Mutational analysis of an antibody Fv against trafficking protein particle complex subunit 3

The starting design was an antibody Fv modelled against trafficking protein particle complex subunit 3.

Target sequence: MSRQANRGTESKKMSSELFTLTYGALVTQLCKDYENDEDVNKQLDKMGFNIGVRLIEDFLARSNVGRCHDFRETADVIAKVAFKMYLGITPSITNWSPAGDEFSLILENNPLVDFVELPDNHSSLIYSNLLCGVLRGALEMVQMAVEAKFVQDTLKGDGVTEIRMRFIRRIEDNLPAGEE

Starting design: VH: EVQLVESGGGLVQPGGSLRLSCAASGFTFSRSEMNWVRQAPGKGLEWVGEISSKLLGSTTHYAESVKGRFTISRDDSKNSLYLQMNSLKTEDTAVYYCARQGTHRKIGGKWYPVYPPWGQGTTVTVSS VL: DIVMTQTPLSLSVTPGQPASISCKSSQSLQFSNGYSELNWVLQKPGQSPQRLIYEGSNRDSGVPDRFSGSGSGTDFTLKISRVEAEDVGVYYCMQERSYWTFGQGTKLEIK

Backbone model:
């Protein structure tokens, strides 16, 4: 009985490490395919978005999370449930805007960068930018347009890794805007 | 074209029950958050409650004046919203509207509103 | 709940003259980017409510340019530069920042 529980933990760890190494290969290939870091960042965000769109149904099914009534509940769900479920970490939530529409996720540990050292010539690369795409894509499926961006990164020598989140608009699904 | 059509209103005695329906078309109903709003004769608009999308578990919230007596539900296969009203009081006499949560669409970097028309309403009269 | 307070509750206007309606919210409706989640809704006699202004100042499609919305945060104003007979009805402000709440309504009549 305890051996089966340990096997589940071991399997999850191996899958996480395989993903981290595969992600590194992806970033490396994108750096070869695109002329500058800014284009690589865009591709990572776009790929993350497509992942997030597909991931949200799995997340909602596994977590039983319902509708969040405000952005503070959304932040709690992201930090305490989603990041824990998929990355095994629980970011801190800080720096709330007065309107309650912006906050920061502080990551003490980013498992995606466990095997990574950035060369000096990639100073504009946002290595983990896939995460911002995933957040944006997942939230759009529940009709929330958000902005997500890295504002600090330990790979670049900052003291912490920080993602800034901002609510923009509630999104219409499947209807042309401005039907006039 | 977005359309919402309410039905099921009528005359009922205090303590009775009534079920209202709202038929929706012209948008993806199962992904939409929906609201009920009412208007008593000669009075202003009053929010009754909401129901979230199917993906978010169709969770409901109610105005305090109706909590415990009214139940909002949806049938996404029929594109229909329902309001079950129990233990009706004379104060519940009103025209009842269904309304879709306001949303936006982004075109060319700019945000535009989606027109969320209200239904035409259905009248509920609670009297002896 | 966010309380919405309208003034005046009734307005009688000679055709061609301006009209102004005030709406105050108990909490700020403004987001960090400066826009506010405030709508103006008109209910003409015998009709369903219809939105005129969204996000405090933007006219909906088909709304005449004599209607203008202004304000931010907690204080909002709807102005009609020249009132016409078709403008008769009850005007409501409402907010979507949280669970919907409405002002008491302002009944506009023609003299």
């Amino acid at each position: 009985m305890s051996r089966q529980a340990n096997r589940g933990t071991e399997s999850k760890k191996m899958s996480s490490e395989l993903f981290t190494l595969t992600y590194g290969a992806l970033v490396t290939q994108l750096c070869k395919d695109y002329e500058n870091d800014e284009d690589v960042n865009k591709q990572l965000d776009k790929m993350g978005f497509n992942i997030g769109v597909r991931l949200i149904e799995d997340f909602l099914a596994r977590s039983n999370v319902g509708r969040c009534h405000d952005f503070r509940e959304t932040a709690d769900v992201i930090a305490k449930v989603a990041f824990k479920m998929y990355l095994g970490i629980t970011p801190s939530i800080t720096n709330w805007s007065p309107a309650g529409d912006e906050f920061s996720l502080i990551l003490e540990n980013n498992p995606l960068v466990d095997f990574v050292e950035l060369p000096d010539n990639h100073s504009s690369l946002i290595y983990s930018n896939l995460l911002c795409g995933v957040l944006r894509g997942a939230l759009e499926m529940v009709q929330m347009a958000v902005e997500a961006k890295f504002v600090q990164d330990t790979l670049k020598g900052d003291g912490v890794t920080e993602i800034r989140m901002r609510f923009i608009r509630r999104i219409e699904d499947n209807l042309p805007a401005g039907e006039e | 074209e977005v359309q919402l059509v309410e039905s099921g209103g009528g005359l009922v005695q205090p303590g009775g029950s009534l079920r209202l329906s709202c038929a929706a078309s012209g948008f993806t109903f199962s992904r939409s958050e929906m609201n009920w709003v009412r208007q008593a004769p000669g009075k202003g608009l009053e929010w009754v409650g909401e129901i979230s999308s199917k993906l978010l578990g169709s969770t409901t919230h109610y105005a305090e004046s109706v909590k415990g007596r009214f139940t909002i539900s949806r049938d996404d296969s029929k594109n229909s919203l329902y309001l079950q009203m129990n233990s009706l009081k004379t104060e519940d006499t009103a025209v009842y509207y269904c309304a879709r949560q306001g949303t936006h669409r982004k075109i060319g970097g700019k945000w535009y509103p989606v027109y969320p028309p209200w239904g035409q309403g259905t009248t509920v009269t609670v009297s002896s | 709940d966010i309380v919405m307070t309208q003034t005046p509750l009734s307005l009688s206007v000679t055709p061609g003259q301006p009209a102004s309606i005030s709406c105050k919210s108990s909490q700020s409706l403004q987001f960090s980017n400066g826009y506010s989640e405030l709508n103006w809704v008109l209910q003409k006699p015998g009709q369903s409510p219809q939105r005129l202004i969204y996000e405090g100042s933007n006219r909906d499609s088909g709304v005449p340019d004599r209607f203008s919305g202004s304000g931010s945060g907690t204080d909002f104003t709807l102005k009609i530069s020249r009132v016409e007979a078709e403008d008769v009805g009850v005007y409501y402000c409402m907010q979507e920042r949280s669970y919907w709440t409405f002002g008491q309504g302002t009944k506009l009549e023609i003299k």

Nothing was assayed; all structures and effects on binding were computed. Binder residues carry the prefix H: (heavy) or L: (light), target residues carry none, and numbering is sequential along each chain.

The third heavy-chain loop lay along the target's Ile168 to Glu172 segment, where H:His104 made backbone hydrogen bonds, flanked by H:Thr103 and H:Trp111. H:Glu33 and H:Glu50 paired with Arg67, while H:Leu55 and H:Leu56 rested against Leu60. The first light-chain loop met Asp101 and Phe167. Each trial altered the incumbent, the best design so far, and was compared with it.

Trial 1. Carrying H:p.Thr28Asn + H:p.Glu50Thr + L:p.Phe31His, the binder was predicted to bind far less readily. H:Thr28 had only grazed Asp173, but H:Glu50 had formed a salt bridge with Arg67, and L:Phe31 had lain against Asp101 and Phe167. The variant could not be placed reliably. The lost charge pair and the more polar ring were both plausible causes.

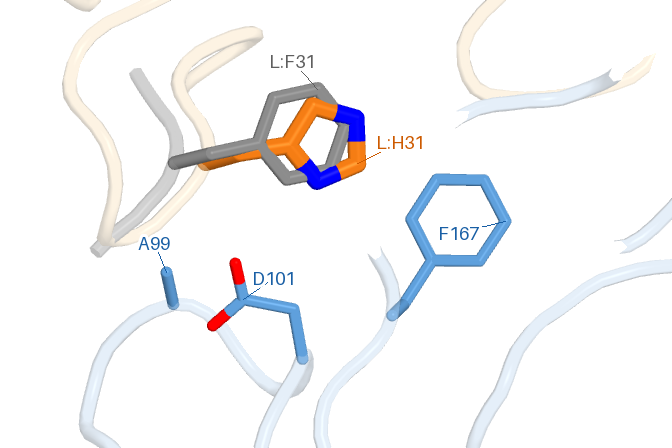
L:p.Phe31His is shown with Ala99, Asp101 and Phe167, the old side chain in gray, the new in orange and the target's residues in blue. In every panel, a dashed line is a polar contact in that particular model; only those that persist from model to model count as bonds in the text.

Trial 2. If H:p.Glu33Arg + H:p.Leu55Pro + H:p.Trp111Tyr was introduced, predicted binding weakened greatly. No dependable complex emerged. Arginine presumably repelled Arg67 and Arg170, the former partners of H:Glu33. However, proline could also have distorted the loop beside Leu60, and tyrosine offered less surface than tryptophan to Ala145, Ile168, Arg169 and Ile171.

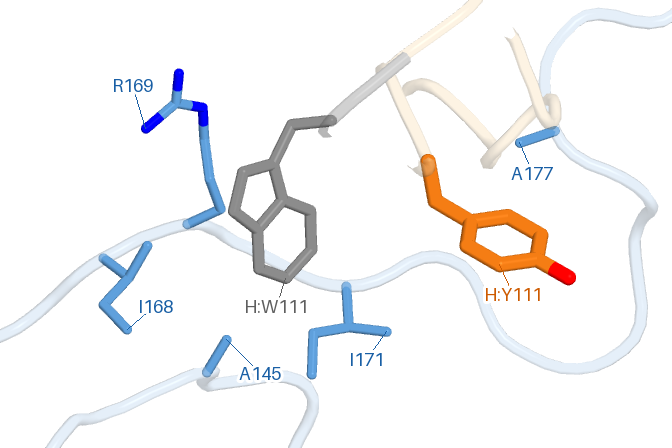
H:p.Trp111Tyr is laid onto the earlier design's pose beside Ala145, Ile168, Arg169 and Ile171.

Trial 3. Given H:p.Tyr112Ile + L:p.Ser32His + L:p.Arg97Leu, the model expected much diminished binding. H:Tyr112 had made no persistent contact, whereas L:Ser32 had hydrogen-bonded to Asp101 and L:Arg97 to the Ala99 backbone. The variant's position was uncertain, but histidine may have crowded the serine's site, and a leucine side chain cannot donate a hydrogen bond.

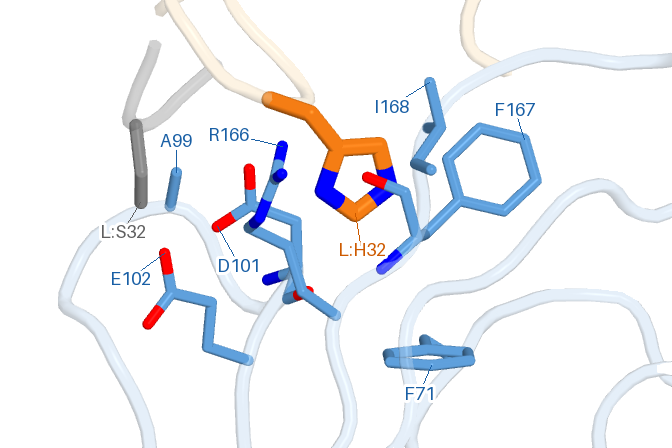
L:p.Ser32His is laid onto the earlier design's pose near Ala99, Asp101, Glu102 and Phe167.

Trial 4. The effect of L:p.Phe31Leu was to lower predicted affinity sharply. The ring had rested on Asp101 and Phe167, and without it the model found no convincing arrangement. In this background, the smaller aliphatic side chain apparently could not replace that packing.

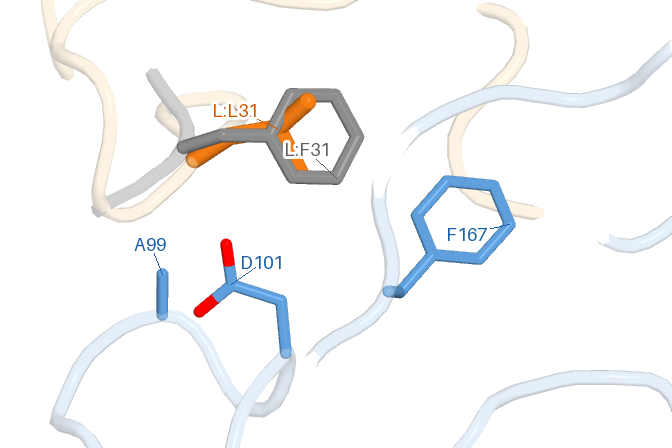
L:p.Phe31Leu is shown with Ala99, Asp101 and Phe167.

Trial 5. When H:p.Leu55Arg + H:p.Thr103Val + H:p.His104Phe was modelled, the complex was stabilized, and the variant became the incumbent. Where leucine had touched Leu60, H:Arg55 formed salt bridges with Glu57, Asp173 and Glu179 and lay against Met141, hydrogen-bonding to its backbone. H:Val103 retained the packing along Arg170 to Glu172 without threonine's hydrogen bond. H:Phe104 kept the backbone pairing but lacked histidine's side-chain bond to Arg170, and H:Arg100 lost its salt bridge with Glu172. A cation among acidic residues may have outweighed these losses, although no mutation was isolated here.

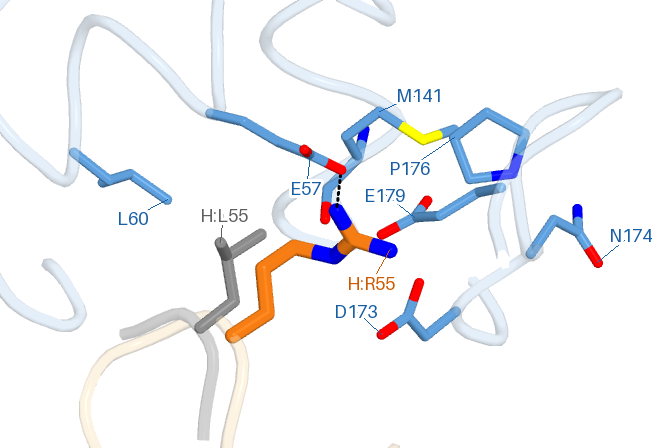
H:p.Leu55Arg is shown with Glu57, Leu60, Met141, Asp173 and Glu179.

Trial 6. Carrying H:p.Arg31Gln + H:p.Glu50Arg + L:p.Ser32Gly, the binder was predicted to bind far less readily, with no settled orientation. H:Glu50 had engaged Arg67 and His69, so reversing its charge probably introduced repulsion. Glycine also removed the hydroxyl that had bonded to Asp101, and glutamine may have disturbed the packing of H:Arg31 against Asp173 and Leu175.

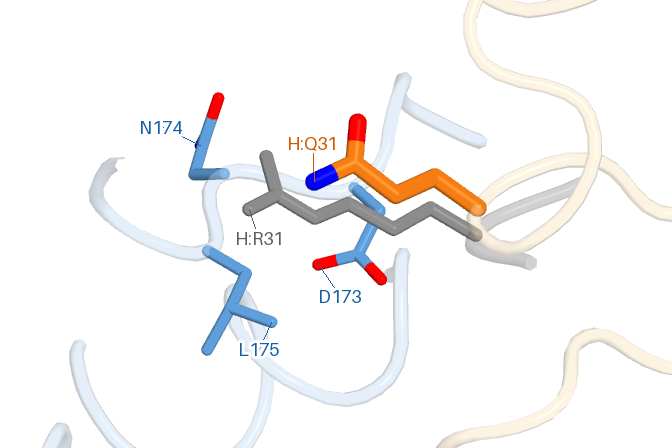
H:p.Arg31Gln is shown with Asp173, Asn174 and Leu175.

Trial 7. If H:p.Glu33Tyr + H:p.Leu56Trp + H:p.Phe104Glu was introduced, computed binding weakened markedly. Tyrosine removed the charge facing Arg67 and Arg170, tryptophan added bulk beside Arg67 and Val142, and glutamate replaced the ring lying on Arg169. Without a trustworthy structure, their contributions could not be separated.

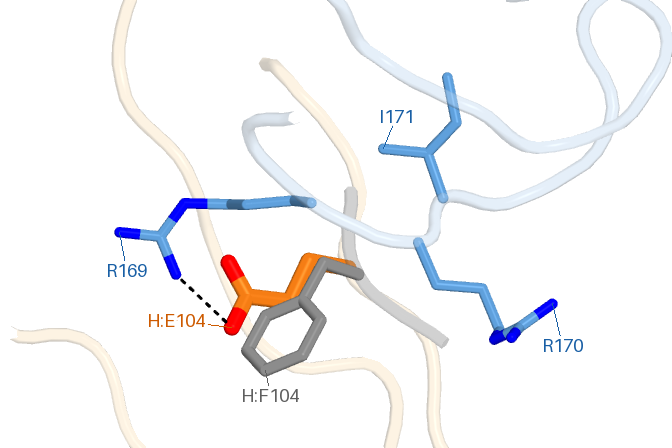
H:p.Phe104Glu is shown with Arg169, Arg170 and Ile171.

Trial 8. Given L:p.Tyr35Gln, the model expected essentially unaltered binding, and the incumbent stood. Tyrosine had only brushed Arg169, whereas glutamine hydrogen-bonded to it. The new bond perhaps did little more than repay the cost of taking polar groups out of water.

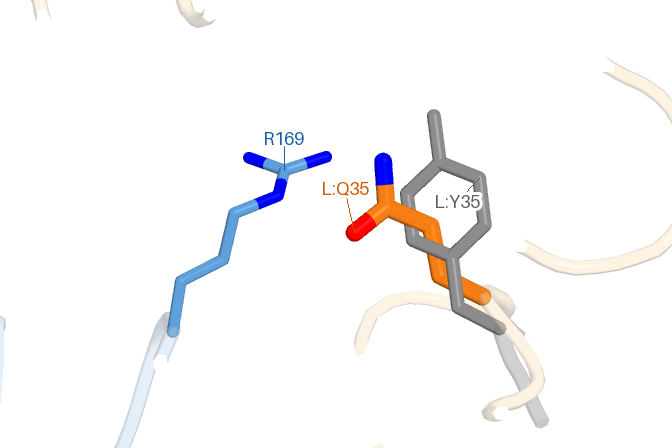
L:p.Tyr35Gln is shown with Arg169.

Trial 9. The effect of H:p.Val103Gln was a large fall in predicted affinity. Valine had fitted against Arg170, Ile171 and Glu172; glutamine kept the latter contacts but lost Arg170. Since threonine had also reached Arg170, the site appeared to suit a compact, β-branched side chain.

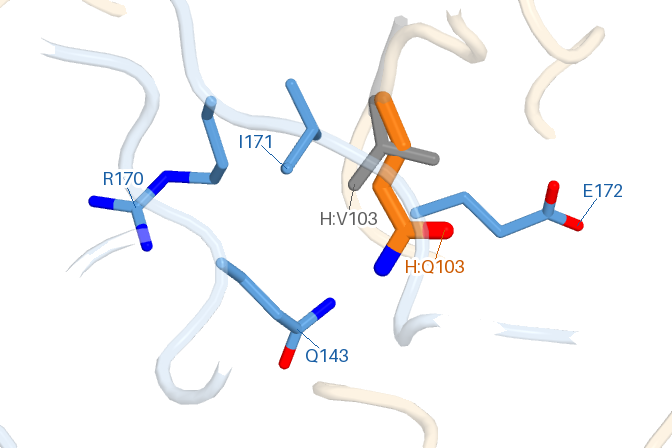
H:p.Val103Gln is shown with Gln143, Arg170, Ile171 and Glu172.

Trial 10. When L:p.Phe31Leu + L:p.Asn33Lys was modelled, the complex was stabilized, and both mutations were carried forward. L:Leu31 preserved the contacts with Asp101 and Phe167. L:Asn33 had scarcely reached Asp101 and Arg166, whereas lysine lay against Arg166 despite their like charges. L:Tyr35 also gained a hydrogen bond to the Ile168 backbone. Because the same leucine had fared badly in trial 4, its acceptance presumably depended on the lysine, the intervening heavy-chain mutations, or both.

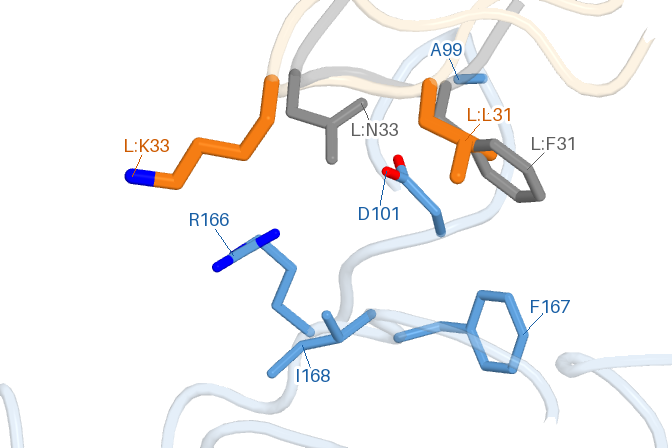
L:p.Phe31Leu + L:p.Asn33Lys is shown with Asp101, Arg166, Phe167 and Ile168.

Trial 11. Carrying H:p.Gln101Asp + H:p.Phe104Tyr + H:p.Arg105Thr, the binder was predicted to bind far less readily. H:Gln101 had rested on Arg170, H:Phe104 on Arg169, and H:Arg105 had paired with Glu172. The variant lacked a reliable placement. Removing a cation and adding an acid may have made the loop a poorer partner for Glu172, though the added hydroxyl could also have contributed.

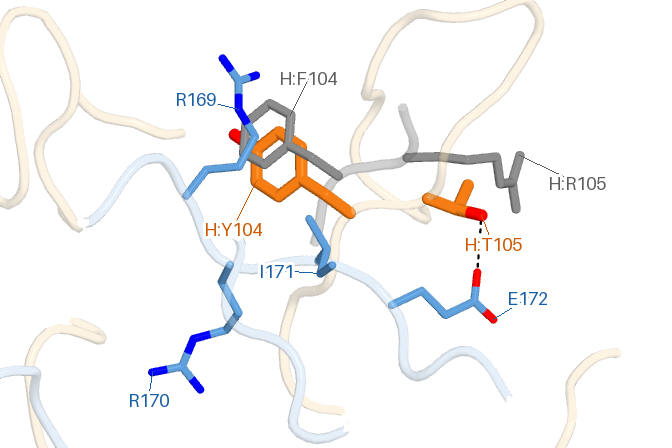
H:p.Phe104Tyr + H:p.Arg105Thr is shown with Arg169, Arg170, Ile171 and Glu172.

Trial 12. If H:p.Arg55Tyr was introduced, predicted binding weakened greatly. Arginine had bridged to Glu57 and Asp173 and bonded to the Met141 backbone; tyrosine merely skimmed Leu60 and Asp173. H:Leu56 also lost contact with Arg67, and L:Tyr99 its hydrogen bond to His69. This single mutation supported the inference that the acidic site favored a long cationic side chain.

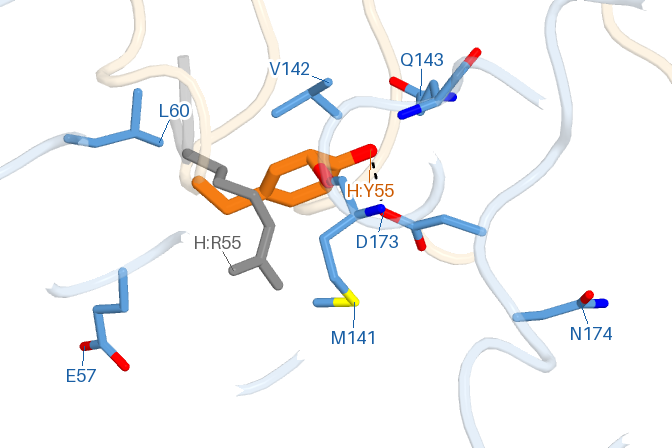
H:p.Arg55Tyr is shown with Glu57, Leu60, Met141 and Asp173.

Trial 13. Given L:p.Tyr35Arg, the model expected improved binding, and the variant became the incumbent. Like tyrosine, arginine bonded to the Ile168 backbone and lay along Arg169, but it brought like charges together, and L:Leu31 lost contact with Phe167. Although arginine side chains can stack, the contacts did not explain the gain.

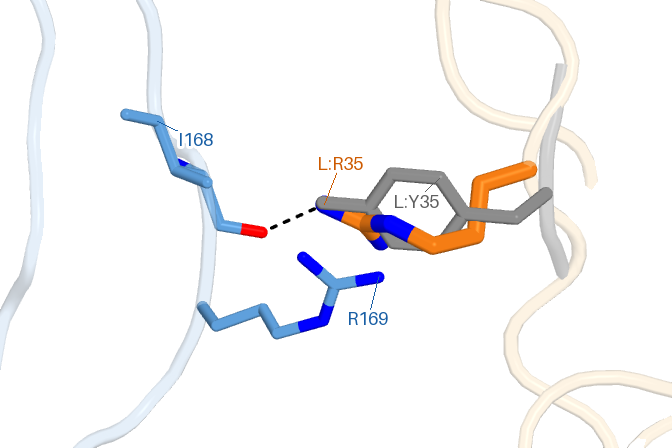
L:p.Tyr35Arg is shown with Ile168 and Arg169.

Trial 14. The effect of H:p.Arg31Lys + H:p.Gln101Asn was to lower predicted affinity sharply. Lysine retained the contacts with Asp173 and Leu175 but lost the salt bridge to Glu180. Asparagine gave up glutamine's packing and hydrogen bond with Arg170 and only grazed Arg67. Elsewhere, H:Glu33 lost its bridge to Arg170, L:Ser32 lost its bond to Ser97, and L:Leu31 shifted from Asp101 to Phe167. Both mutations shortened a side chain while conserving its character, suggesting that reach mattered.

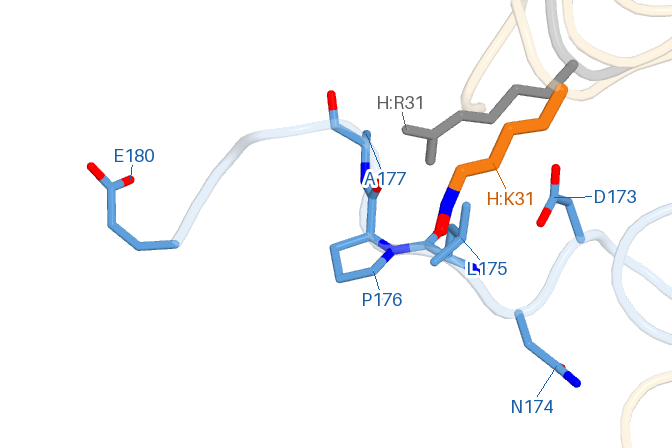
H:p.Arg31Lys is shown with Asp173, Leu175 and Glu180.

Trial 15. When H:p.Arg55Leu + L:p.Leu31Phe was modelled, the complex was strongly destabilized and its geometry became uncertain. Both mutations restored starting residues. Leucine could not sustain the salt bridges with Glu57 and Asp173, a likely cost in view of trial 12. Whether the ring beside Asp101 also hurt in the altered light-chain loop remained unresolved.

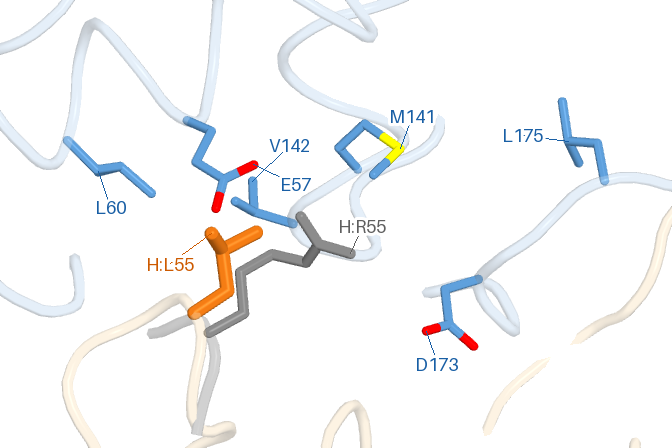
H:p.Arg55Leu is shown with Glu57, Leu60, Met141, Asp173 and Leu175.

Trial 16. Carrying H:p.Arg31Gln + L:p.Leu31Phe + L:p.Arg97Ser, the binder was predicted to bind far less readily, and no credible complex was obtained. Glutamine lacked the charge that had paired with Glu180, phenylalanine added bulk beside Asp101, and serine was probably too short to reach the Ala99 backbone. Any of these could have contributed.

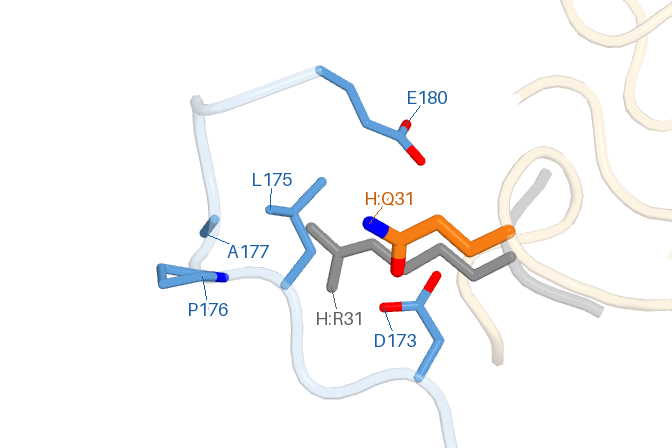
H:p.Arg31Gln is laid onto the earlier design's pose beside Asp173, Leu175 and Glu180.

The best design overall was that of trial 13, which carried H:p.Leu55Arg + H:p.Thr103Val + H:p.His104Phe + L:p.Phe31Leu + L:p.Asn33Lys + L:p.Tyr35Arg. Its interface was modelled with confidence, and its predicted binding was far better than that of the starting design.

Final design: VH: EVQLVESGGGLVQPGGSLRLSCAASGFTFSRSEMNWVRQAPGKGLEWVGEISSKRLGSTTHYAESVKGRFTISRDDSKNSLYLQMNSLKTEDTAVYYCARQGVFRKIGGKWYPVYPPWGQGTTVTVSS VL: DIVMTQTPLSLSVTPGQPASISCKSSQSLQLSKGRSELNWVLQKPGQSPQRLIYEGSNRDSGVPDRFSGSGSGTDFTLKISRVEAEDVGVYYCMQERSYWTFGQGTKLEIK

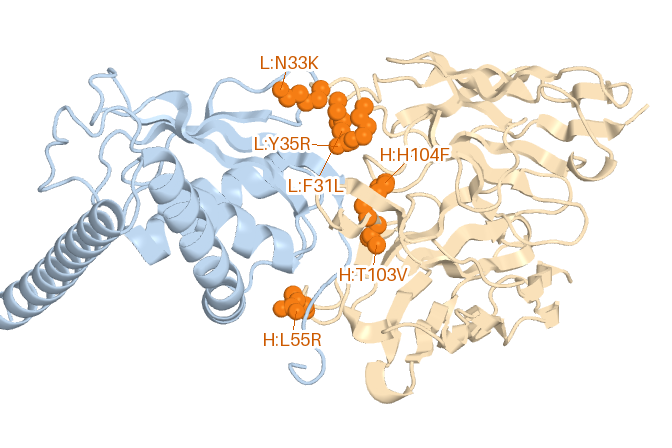
The final complex is shown with the target in pale blue, the binder in pale orange and the side chains that differ from the start as orange spheres.

The predictions favored a binder that matched the target's charged patches: H:Arg55 toward Glu57 and Asp173, H:Arg31 toward Glu180, H:Arg105 toward Glu172, and H:Glu33 and H:Glu50 toward Arg67. Of these, only H:Arg55 was tested alone. Along Ile168 to Glu172, they favored backbone pairing at H:Phe104, supported by compact H:Val103, the amide of H:Gln101 and the broad ring of H:Trp111. In the light chain, they favored small, polar L:Ser32 at Asp101 and the long basic side chains of L:Lys33, L:Arg35 and L:Arg97, with L:Leu31 accepted only alongside other changes. They argued against tyrosine in place of H:Arg55 and glutamine in place of H:Val103. On the weaker evidence of combined mutations, they also argued against removing or reversing the acids facing Arg67, and against shortening the side chains that reached Glu180, Arg170 and Ala99.